User: The target is a C-type lectin domain-containing protein from the ananassae subgroup.

Target sequence: MHIASLLFCVLVIWHNYESLANPPESPVQQCLGFCDLMGRGHDSIYQQEWNKTETRIKALQDQITQIETQLSKSKPKLDNFIEIGTRYFYIEEDFRVTWFTAVEWCRDKGGQLAVIQNEEELNAINAKLDPNSSYWLDINDLAYEGQYESWTSGKRAPYLKWWGDEPNNSNENEDCVLLKENVMRDEACYNSCYYICQSDIVDW

Starting binder: MNRKVLKITLAELLKMTPEELLQVAKELDPEITEKDIKKFLKENKKLSPKEQEQMKDFMIFLILVHRKKKIEELEAAEQ

Folding the sequences together gives this model.
Amino acid sequence: MHIASLLFCVLVIWHNYESLANPPESPVQQCLGFCDLMGRGHDSIYQQEWNKTETRIKALQDQITQIETQLSKSKPKLDNFIEIGTRYFYIEEDFRVTWFTAVEWCRDKGGQLAVIQNEEELNAINAKLDPNSSYWLDINDLAYEGQYESWTSGKRAPYLKWWGDEPNNSNENEDCVLLKENVMRDEACYNSCYYICQSDIVDW
Amino acid sequence: MNRKVLKITLAELLKMTPEELLQVAKELDPEITEKDIKKFLKENKKLSPKEQEQMKDFMIFLILVHRKKKIEELEAAEQ
């Protein structure tokens, strides 16, 4: 499998799709409109307008701070995300997909694949699952064999609970982690299974 | 091949630009040329920000899959 061939194939597919997704107004045009507005503020009665502009800048800075705080604290509660413990999760039970597709679909929903934090959270999630089904997680050892990390953050998994003697080296192609029968297992990233997203409520 | 490429962490890859990621890919796949990289970057810039993020994930995934296979081949050859 050649990296160049796969990258160009995906690019060609993506490029052909681009024309349907183009927005009518570009970000550049929106920025120019804002700059023009600020310029007009300086052409008026200098002393009064400067004080009004300073007050408005401070008010806008406060609004930006508030919005940034809300975004970092409460990544939106999205359609069909449920509360489990202290966090929000989406449990997919209709479509089985590859691990990479699950990464993208969780992101499309405004979240990420789940990173289970501790045993209490694992137990609470398992109570909502069909134990005979398999569910992708964000955890993998793609970068280095035996080192399990979150795909989204690159940080080591904070909690793991393996089935039996897993992980072992008997299946070298099993770099992605899923839940099945209440415990974690290695699996080939190209296999299809359900998945679990978490809301993207993480510290920045 | 630059052995530093074999030790780059996922956290480091996540922080890289598309050009930096393609240079890493070039170290792993000698068929990738500077011309290929320039063409890819030009087309990638035409994508929406969301699509560019998805393409970055795909690039990192491909790098890691090929690198892991390459490491396994090198370890087998040393035995």
């Amino acid at each position: 499998m050649h990296i160049a061939s796969l990258l160009f194939c995906v690019l060609v597919i993506w490029h052909n799709y681009e024309s349907l997704a183009n927005p009518p107004e570009s970000p550049v045009q929106q920025c120019l409109g804002f700059c023009d507005l600020m310029g007009r503020g300086h052409d008026s009665i200098y002393q009064q307008e400067w004080n009004k502009t300073e007050t408005r800048i401070k008010a806008l800075q406060d609004q930006i701070t508030q919005i940034e705080t809300q975004l970092s604290k409460s990544k939106p509660k999205l359609d069909n995300f449920i509360e489990i413990g202290t966090r929000y999760f989406y449990i997919e039970e209709d479509f089985r997909v590859t691990w990479f597709t699950a990464v993208e679909w969780c992101r499309d929903k405004g979240g990420q694949l789940a990173v289970i934090q501790n045993e209490e959270e694992l137990n609470a999630i398992n109570a909502k699952l069909d134990p005979n089904s398999s569910y992708w997680l964000d955890i993998n050892d793609l970068a280095y064999e035996g080192q399990y990390e979150s795909w989204t953050s690159g940080k080591r998994a904070p909690y793991l609970k393996w089935w039996g003697d897993e992980p072992n080296n008997s299946n070298e192609n099993e770099d992605c982690v899923l839940l099945k029968e209440n415990v974690m297992r290695d699996e080939a990233c190209y296999n299809s299974c359900y998945y679990i997203c978490q809301s993207d409520i993480v510290d920045w | 091949m630059n052995r530093k490429v074999l030790k780059i962490t996922l956290a480091e890859l996540l922080k890289m630009t598309p050009e930096e990621l393609l240079q890493v890919a070039k170290e792993l796949d000698p068929e990738i040329t500077e011309k290929d990289i320039k063409k890819f970057l030009k087309e990638n810039k035409k994508l929406s920000p969301k699509e560019q993020e998805q393409m970055k994930d795909f690039m990192i995934f491909l790098i890691l899959v090929h690198r892991k296979k390459k490491i396994e081949e090198l370890e087998a050859a040393e035995q």

The structures and binding effects here are computed predictions, presumably sensible guesses, and none has been measured. What does Leu14Glu/Met55Val/Leu62Ile do to the binder?

Model: Predicted binding is far weaker, so the starting design remains the current lead. In the lead, Leu14 rests against target Ser153, while Met55 and Leu62 meet Val10 and Leu7 on the target's N-terminal helix. The mutant has no reliable bound structure, so the loss cannot be traced to any one mutation.

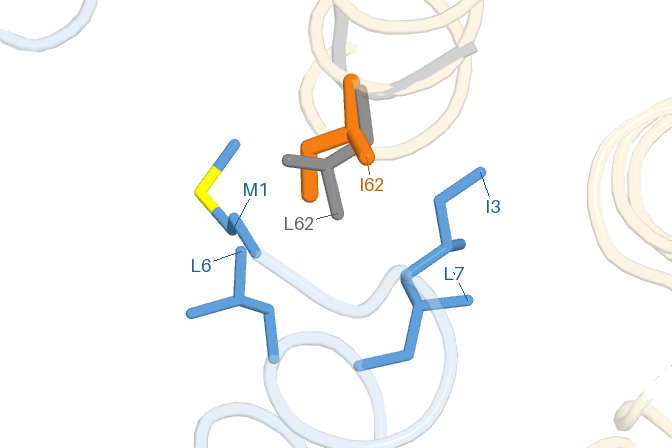
Leu62Ile overlaid on the lead's pose near target Ile3, Leu6 and Leu7, with the old side chain gray, the new one orange and target residues blue. Only one of the repeated predictions is pictured each time, with dashes for its possible hydrogen bonds; only those that persist from model to model count as bonds in the text.

User: What about Glu43Lys/Lys68Leu/Glu72Asp?

Model: This mutant underperforms badly in silico and cannot be placed on the target with confidence. The lead's Lys68 forms salt bridges with target Asp141, Glu145 and Asp175 and hydrogen-bonds to the Asp141 backbone. Leucine can do neither, which makes it the likeliest culprit. Binder Glu43 has no stable contact to lose, and Asp72 keeps the negative charge that the lead holds near target Glu172.

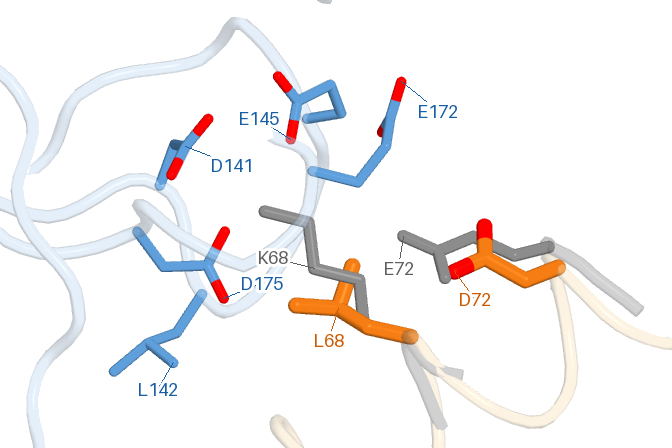
Lys68Leu/Glu72Asp overlaid on the lead's pose, with target Asp141, Glu145, Glu172 and Asp175.

User: How does Glu51Lys/Gln54Met/Leu64Phe fare?

Model: Its predicted binding is weaker. Binder Lys51 gains a contact with target Trp14, Met54 keeps that same partner and adds target Glu104 and Arg107, and Phe64 covers target Leu142, Ala143 and Trp151 as leucine does. But the binder shifts, and its Lys68 loses both bonds to target Asp141 and its packing against Glu145. The added contacts may not make up for that looser hold on the acidic patch.

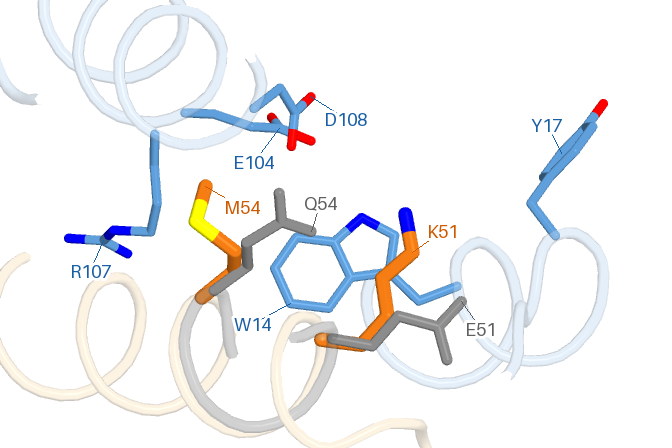
Gln54Met and Glu51Lys with target Trp14, Glu104 and Arg107.

User: And Asp29Trp/Glu31Leu/Ile60Arg?

Model: It underperforms by a wide margin in silico, with no dependable binding position. In the lead, loop residues Asp29 and Glu31 make little contact, whereas Ile60 lies against target Trp151. Putting a charge at that nonpolar contact could be costly, although the loop mutations may also contribute.

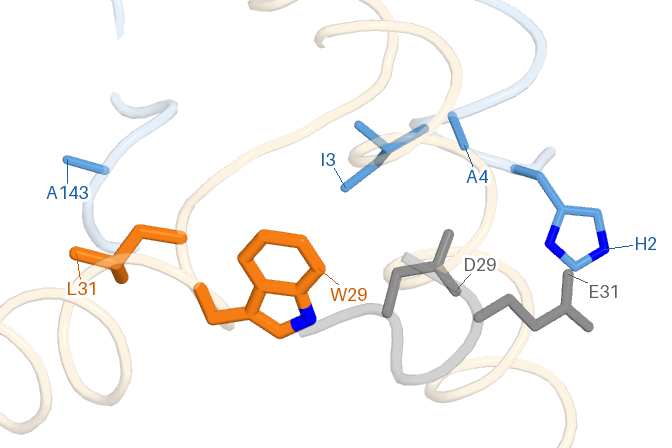
Asp29Trp/Glu31Leu overlaid on the lead's pose near target His2, Ile3 and Ala4.

User: What happens with Glu53Pro alone?

Model: Predicted binding is essentially unchanged, and the mutation is not kept. Proline still touches target Arg107 but gives up glutamate's salt bridge to it. As the binder moves, its Asp57 gains a hydrogen bond to target Trp151, while some packing against target Trp151, Ser153 and Gly154 disappears. The salt bridge from position 53 therefore seems dispensable.

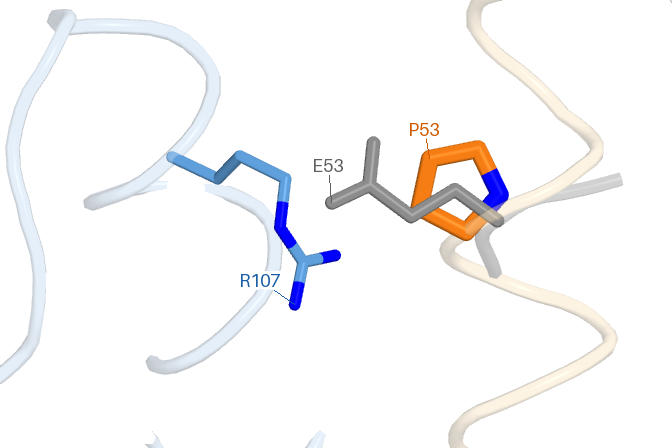
Glu53Pro beside target Arg107, with the old binder superimposed on the new pose.

User: What does Lys46Arg/Glu53Asp/Lys68Glu do?

Model: It makes predicted binding much weaker, and no trustworthy complex emerges. Binder Lys46 has no regular partner, and position 53 tolerates even proline. Suspicion falls on Lys68Glu, which would point a negative charge at target Asp141, Glu145 and Asp175, turning attraction into repulsion.

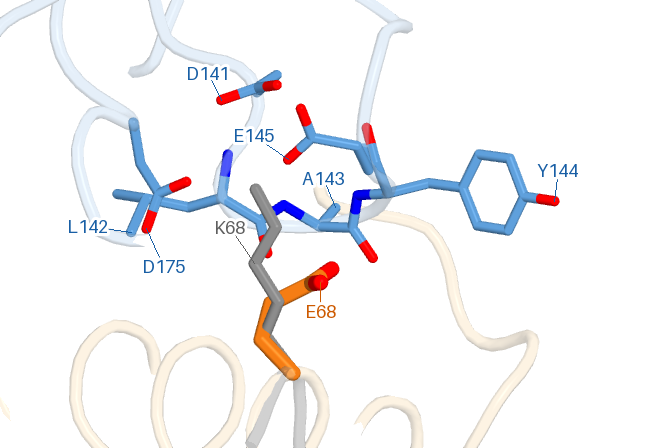
Lys68Glu overlaid on the lead's pose among target Asp141, Glu145 and Asp175.

User: How about Ile32Val/Leu64Ile/Glu72Tyr?

Model: In silico, it greatly underperforms the current lead, and its placement is uncertain. The lead's Ile32 has no lasting contact, its Glu72 sits near target Glu172, and its Leu64 fits against target Leu142, Ala143 and Trp151. Isoleucine branches closer to the backbone and might spoil that fit, but the contacts do not clearly explain so large a loss.

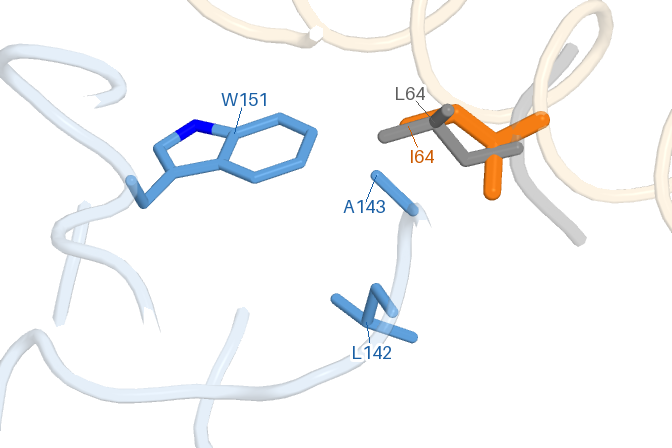
Leu64Ile with target Leu142, Ala143 and Trp151.

User: What is the prediction for Phe40Ile/Leu62Arg/Glu72Arg?

Model: This mutant outperforms the starting design in silico and becomes the current lead, with all three mutations carried forward. Where binder Glu72 faces a like charge on target Glu172, Arg72 lies against that residue, hydrogen-bonds to its backbone and forms salt bridges with target Glu145 and Asp175. The binder shifts, and its positions 40 and 62 give up target Leu7 without finding stable new partners. The charge reversal at 72 is the most plausible source of the gain, though it is not isolated here.

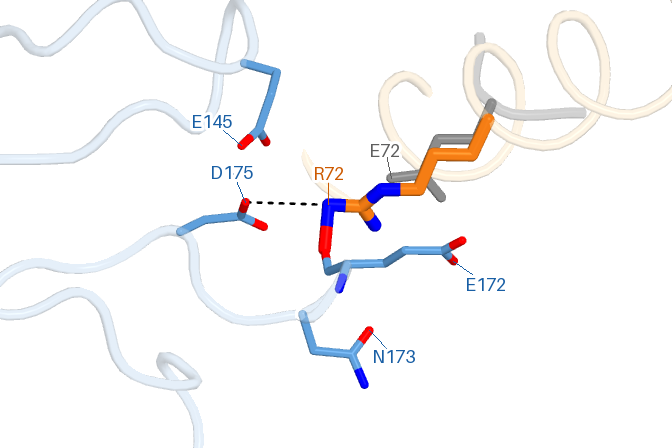
Glu72Arg with target Glu145, Glu172, Asn173 and Asp175.

User: What does Leu10Ser do on that background?

Model: Predicted binding is weaker, so leucine stays. Binder Leu10 spans target Glu149, Trp151 and Gly154, whereas serine offers only a hydrogen bond to Glu149. The pose also changes, separating binder Phe58 from target Phe100 and binder Phe61 from target Trp151. Nonpolar bulk at position 10 apparently helps seat the wider interface.

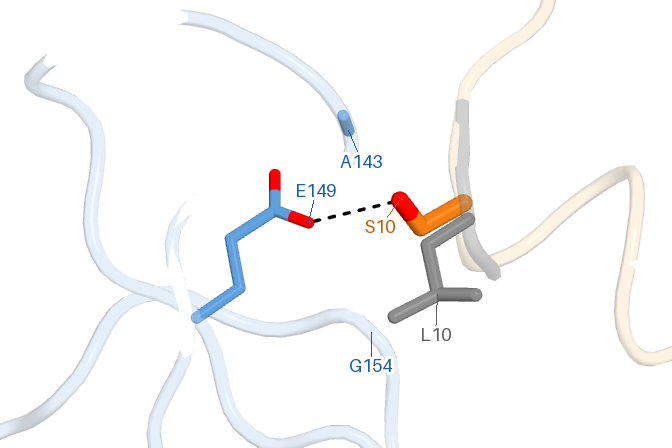
Leu10Ser near target Ala143, Glu149 and Gly154, with the old binder superimposed on the new pose.

User: And Lys50Glu/Asp57Lys/Lys68Glu?

Model: It underperforms severely in silico and finds no convincing pose. Each mutation reverses a charge in a salt bridge: binder Lys50 pairs with target Asp108, binder Asp57 with target Arg107, and binder Lys68 with the target's acidic patch. All three sites would presumably become repulsive, but their shares of the loss cannot be separated.

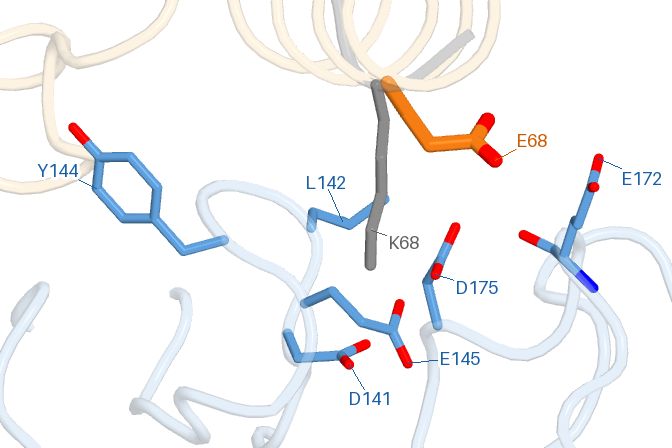
Lys68Glu overlaid on the lead's pose near target Asp141, Glu145, Glu172 and Asp175.

User: How does Ala11Gly/Val65Tyr/Arg72Leu compare?

Model: Its predicted binding is weaker than the current lead's. Binder Leu72 only grazes target Glu172, losing arginine's salt bridges and backbone hydrogen bond. Binder position 11 stays in marginal contact with target Gly154, and position 65 loses a faint touch on target Leu142. The binder moves too, taking its Phe61 off target Trp99 and Trp151. The result is consistent with a preference for positive charge at 72, although the lost aromatic packing may matter as well.

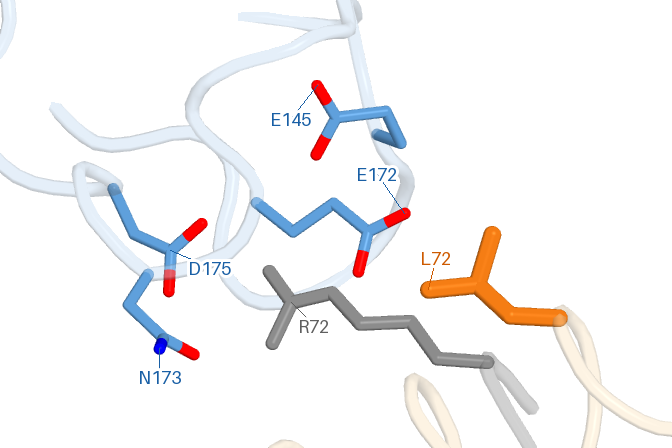
Arg72Leu with target Glu145, Glu172, Asn173 and Asp175.

User: What about Asp57Glu by itself?

Model: Predicted binding is stronger, and this mutant becomes the current lead. Binder Glu57 keeps aspartate's packing against target Phe100 and its salt bridge to target Arg107, and adds a hydrogen bond to target Trp151. In the adjusted pose, binder Gln54 trades contact with target Glu104 for a hydrogen bond to Asp108, and binder Glu53 loses its salt bridge. Aspartate also reaches Trp151 in some earlier mutants that bring no gain, so the extra methylene probably helps through a better overall fit, beyond that one bond.

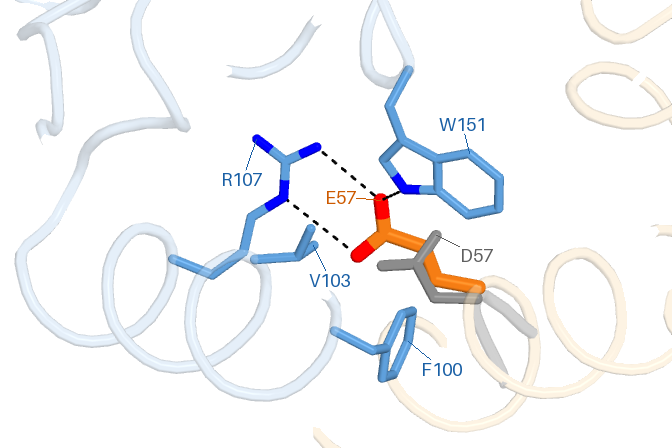
Asp57Glu near target Phe100, Arg107 and Trp151, with the old binder superimposed on the new pose.

User: What happens with Leu14Trp/Glu31Met/Arg72Glu?

Model: The mutant underperforms heavily in silico. Binder Glu72 sits near the like charge of target Glu145, in place of arginine's bonds to target Glu172, Asn173 and Asp175. Binder Trp14 loses leucine's contact with target Ser153, and binder position 31 exchanges a hydrogen bond to target His2 for packing against target Tyr17. The accompanying shift pulls binder Leu10 from target Glu149 and Gly154. Repulsion and lost packing probably add up.

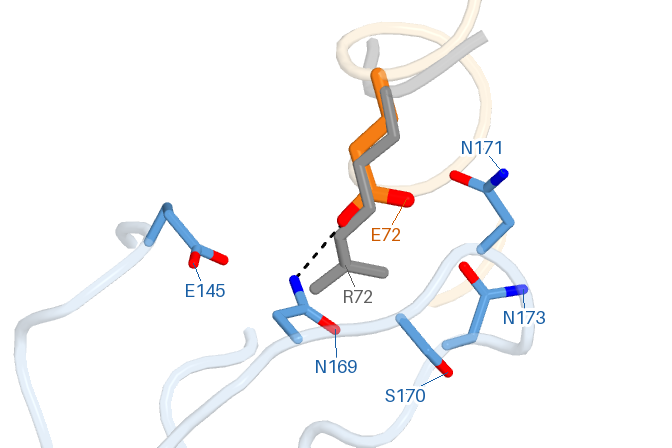
Arg72Glu near target Glu145 and Asn173, with the old binder superimposed on the new pose.

User: And Leu6Tyr?

Model: It is about level with the current lead in silico and is not adopted. Binder Leu6 has no consistent contact, and tyrosine merely brushes target Tyr144, which suggests a peripheral position.

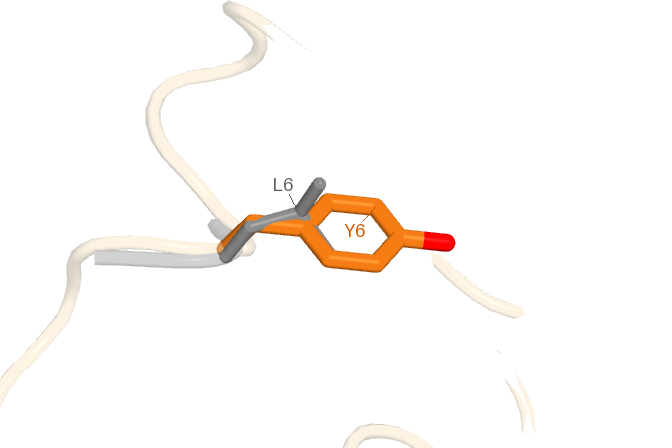
Leu6Tyr with the old binder superimposed on the new pose and no target residue near enough to draw.

User: What does Leu14Ile/Arg62Lys/Lys68Ile do?

Model: Predicted binding is far weaker, with no credible bound arrangement. In the current lead, Leu14 touches target Ser153 and Arg62 now hydrogen-bonds to target Tyr190, and both replacements are fairly conservative. Isoleucine at binder position 68, however, removes the charge that engages target Asp141, Glu145 and Asp175, and that is the likeliest cause.

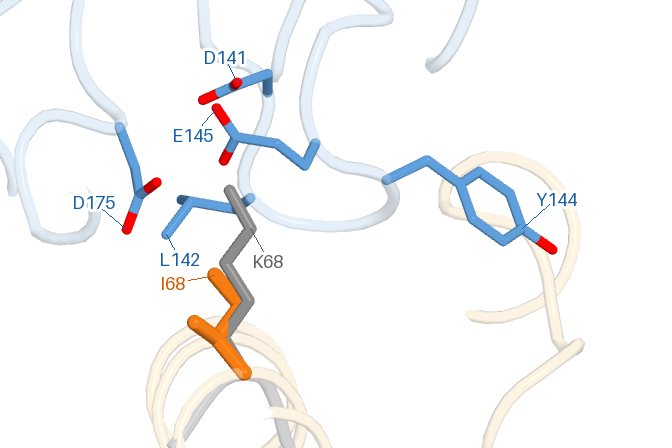
Lys68Ile overlaid on the lead's pose with target Asp141, Leu142, Glu145 and Asp175.

User: Which design comes out best overall?

Model: The one carrying Phe40Ile/Asp57Glu/Leu62Arg/Glu72Arg. It far outperforms the starting design in silico, and its interface is predicted with confidence.

Final sequence: MNRKVLKITLAELLKMTPEELLQVAKELDPEITEKDIKKILKENKKLSPKEQEQMKEFMIFRILVHRKKKIRELEAAEQ

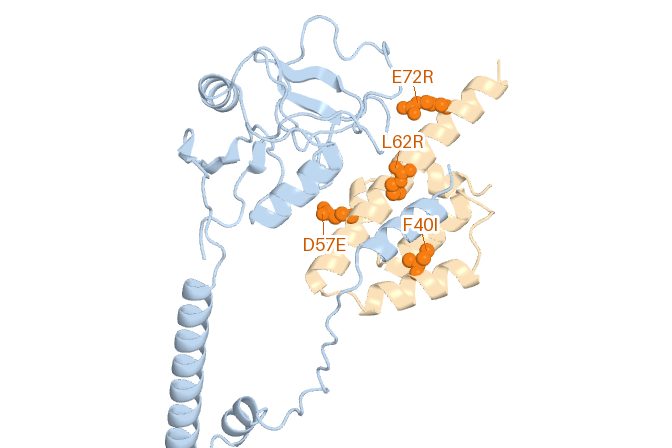
The whole final complex, with the target pale blue, the binder pale orange and side chains that differ from the start as orange spheres.

User: So what does this target want from a binder?

Model: The predictions favor positive charge facing the target's acidic loops. Binder Lys68 engages target Asp141, Glu145 and Asp175, and binder Arg72, a helical turn away, reaches target Glu172, Asn173 and Asp175. Every mutant lacking Lys68 has far weaker predicted binding, although neither position is ever changed alone.

Single mutations give the cleanest evidence. They favor glutamate over aspartate at binder position 57, linking target Arg107 and Trp151, and leucine over serine at binder position 10, against target Trp151 and its neighbors.

The modelled interface also has a nonpolar center. Binder Phe58, Ile60, Phe61 and Leu64 cover the surface around target Trp99, Phe100, Leu142 and Trp151, while binder Met55 and Met59 meet the target's N-terminal helix. At the edge, binder Lys50 and Gln54 pair with target Asp108. These roles are inferred mainly from the structure, and binder positions 6 and 53 each tolerate a substitution.

The predictions argue against acidic or uncharged residues at 68 and 72, reversing charges in existing salt bridges, putting a small polar side chain at 10, and adding packing elsewhere at the expense of Lys68's hold on the acidic patch.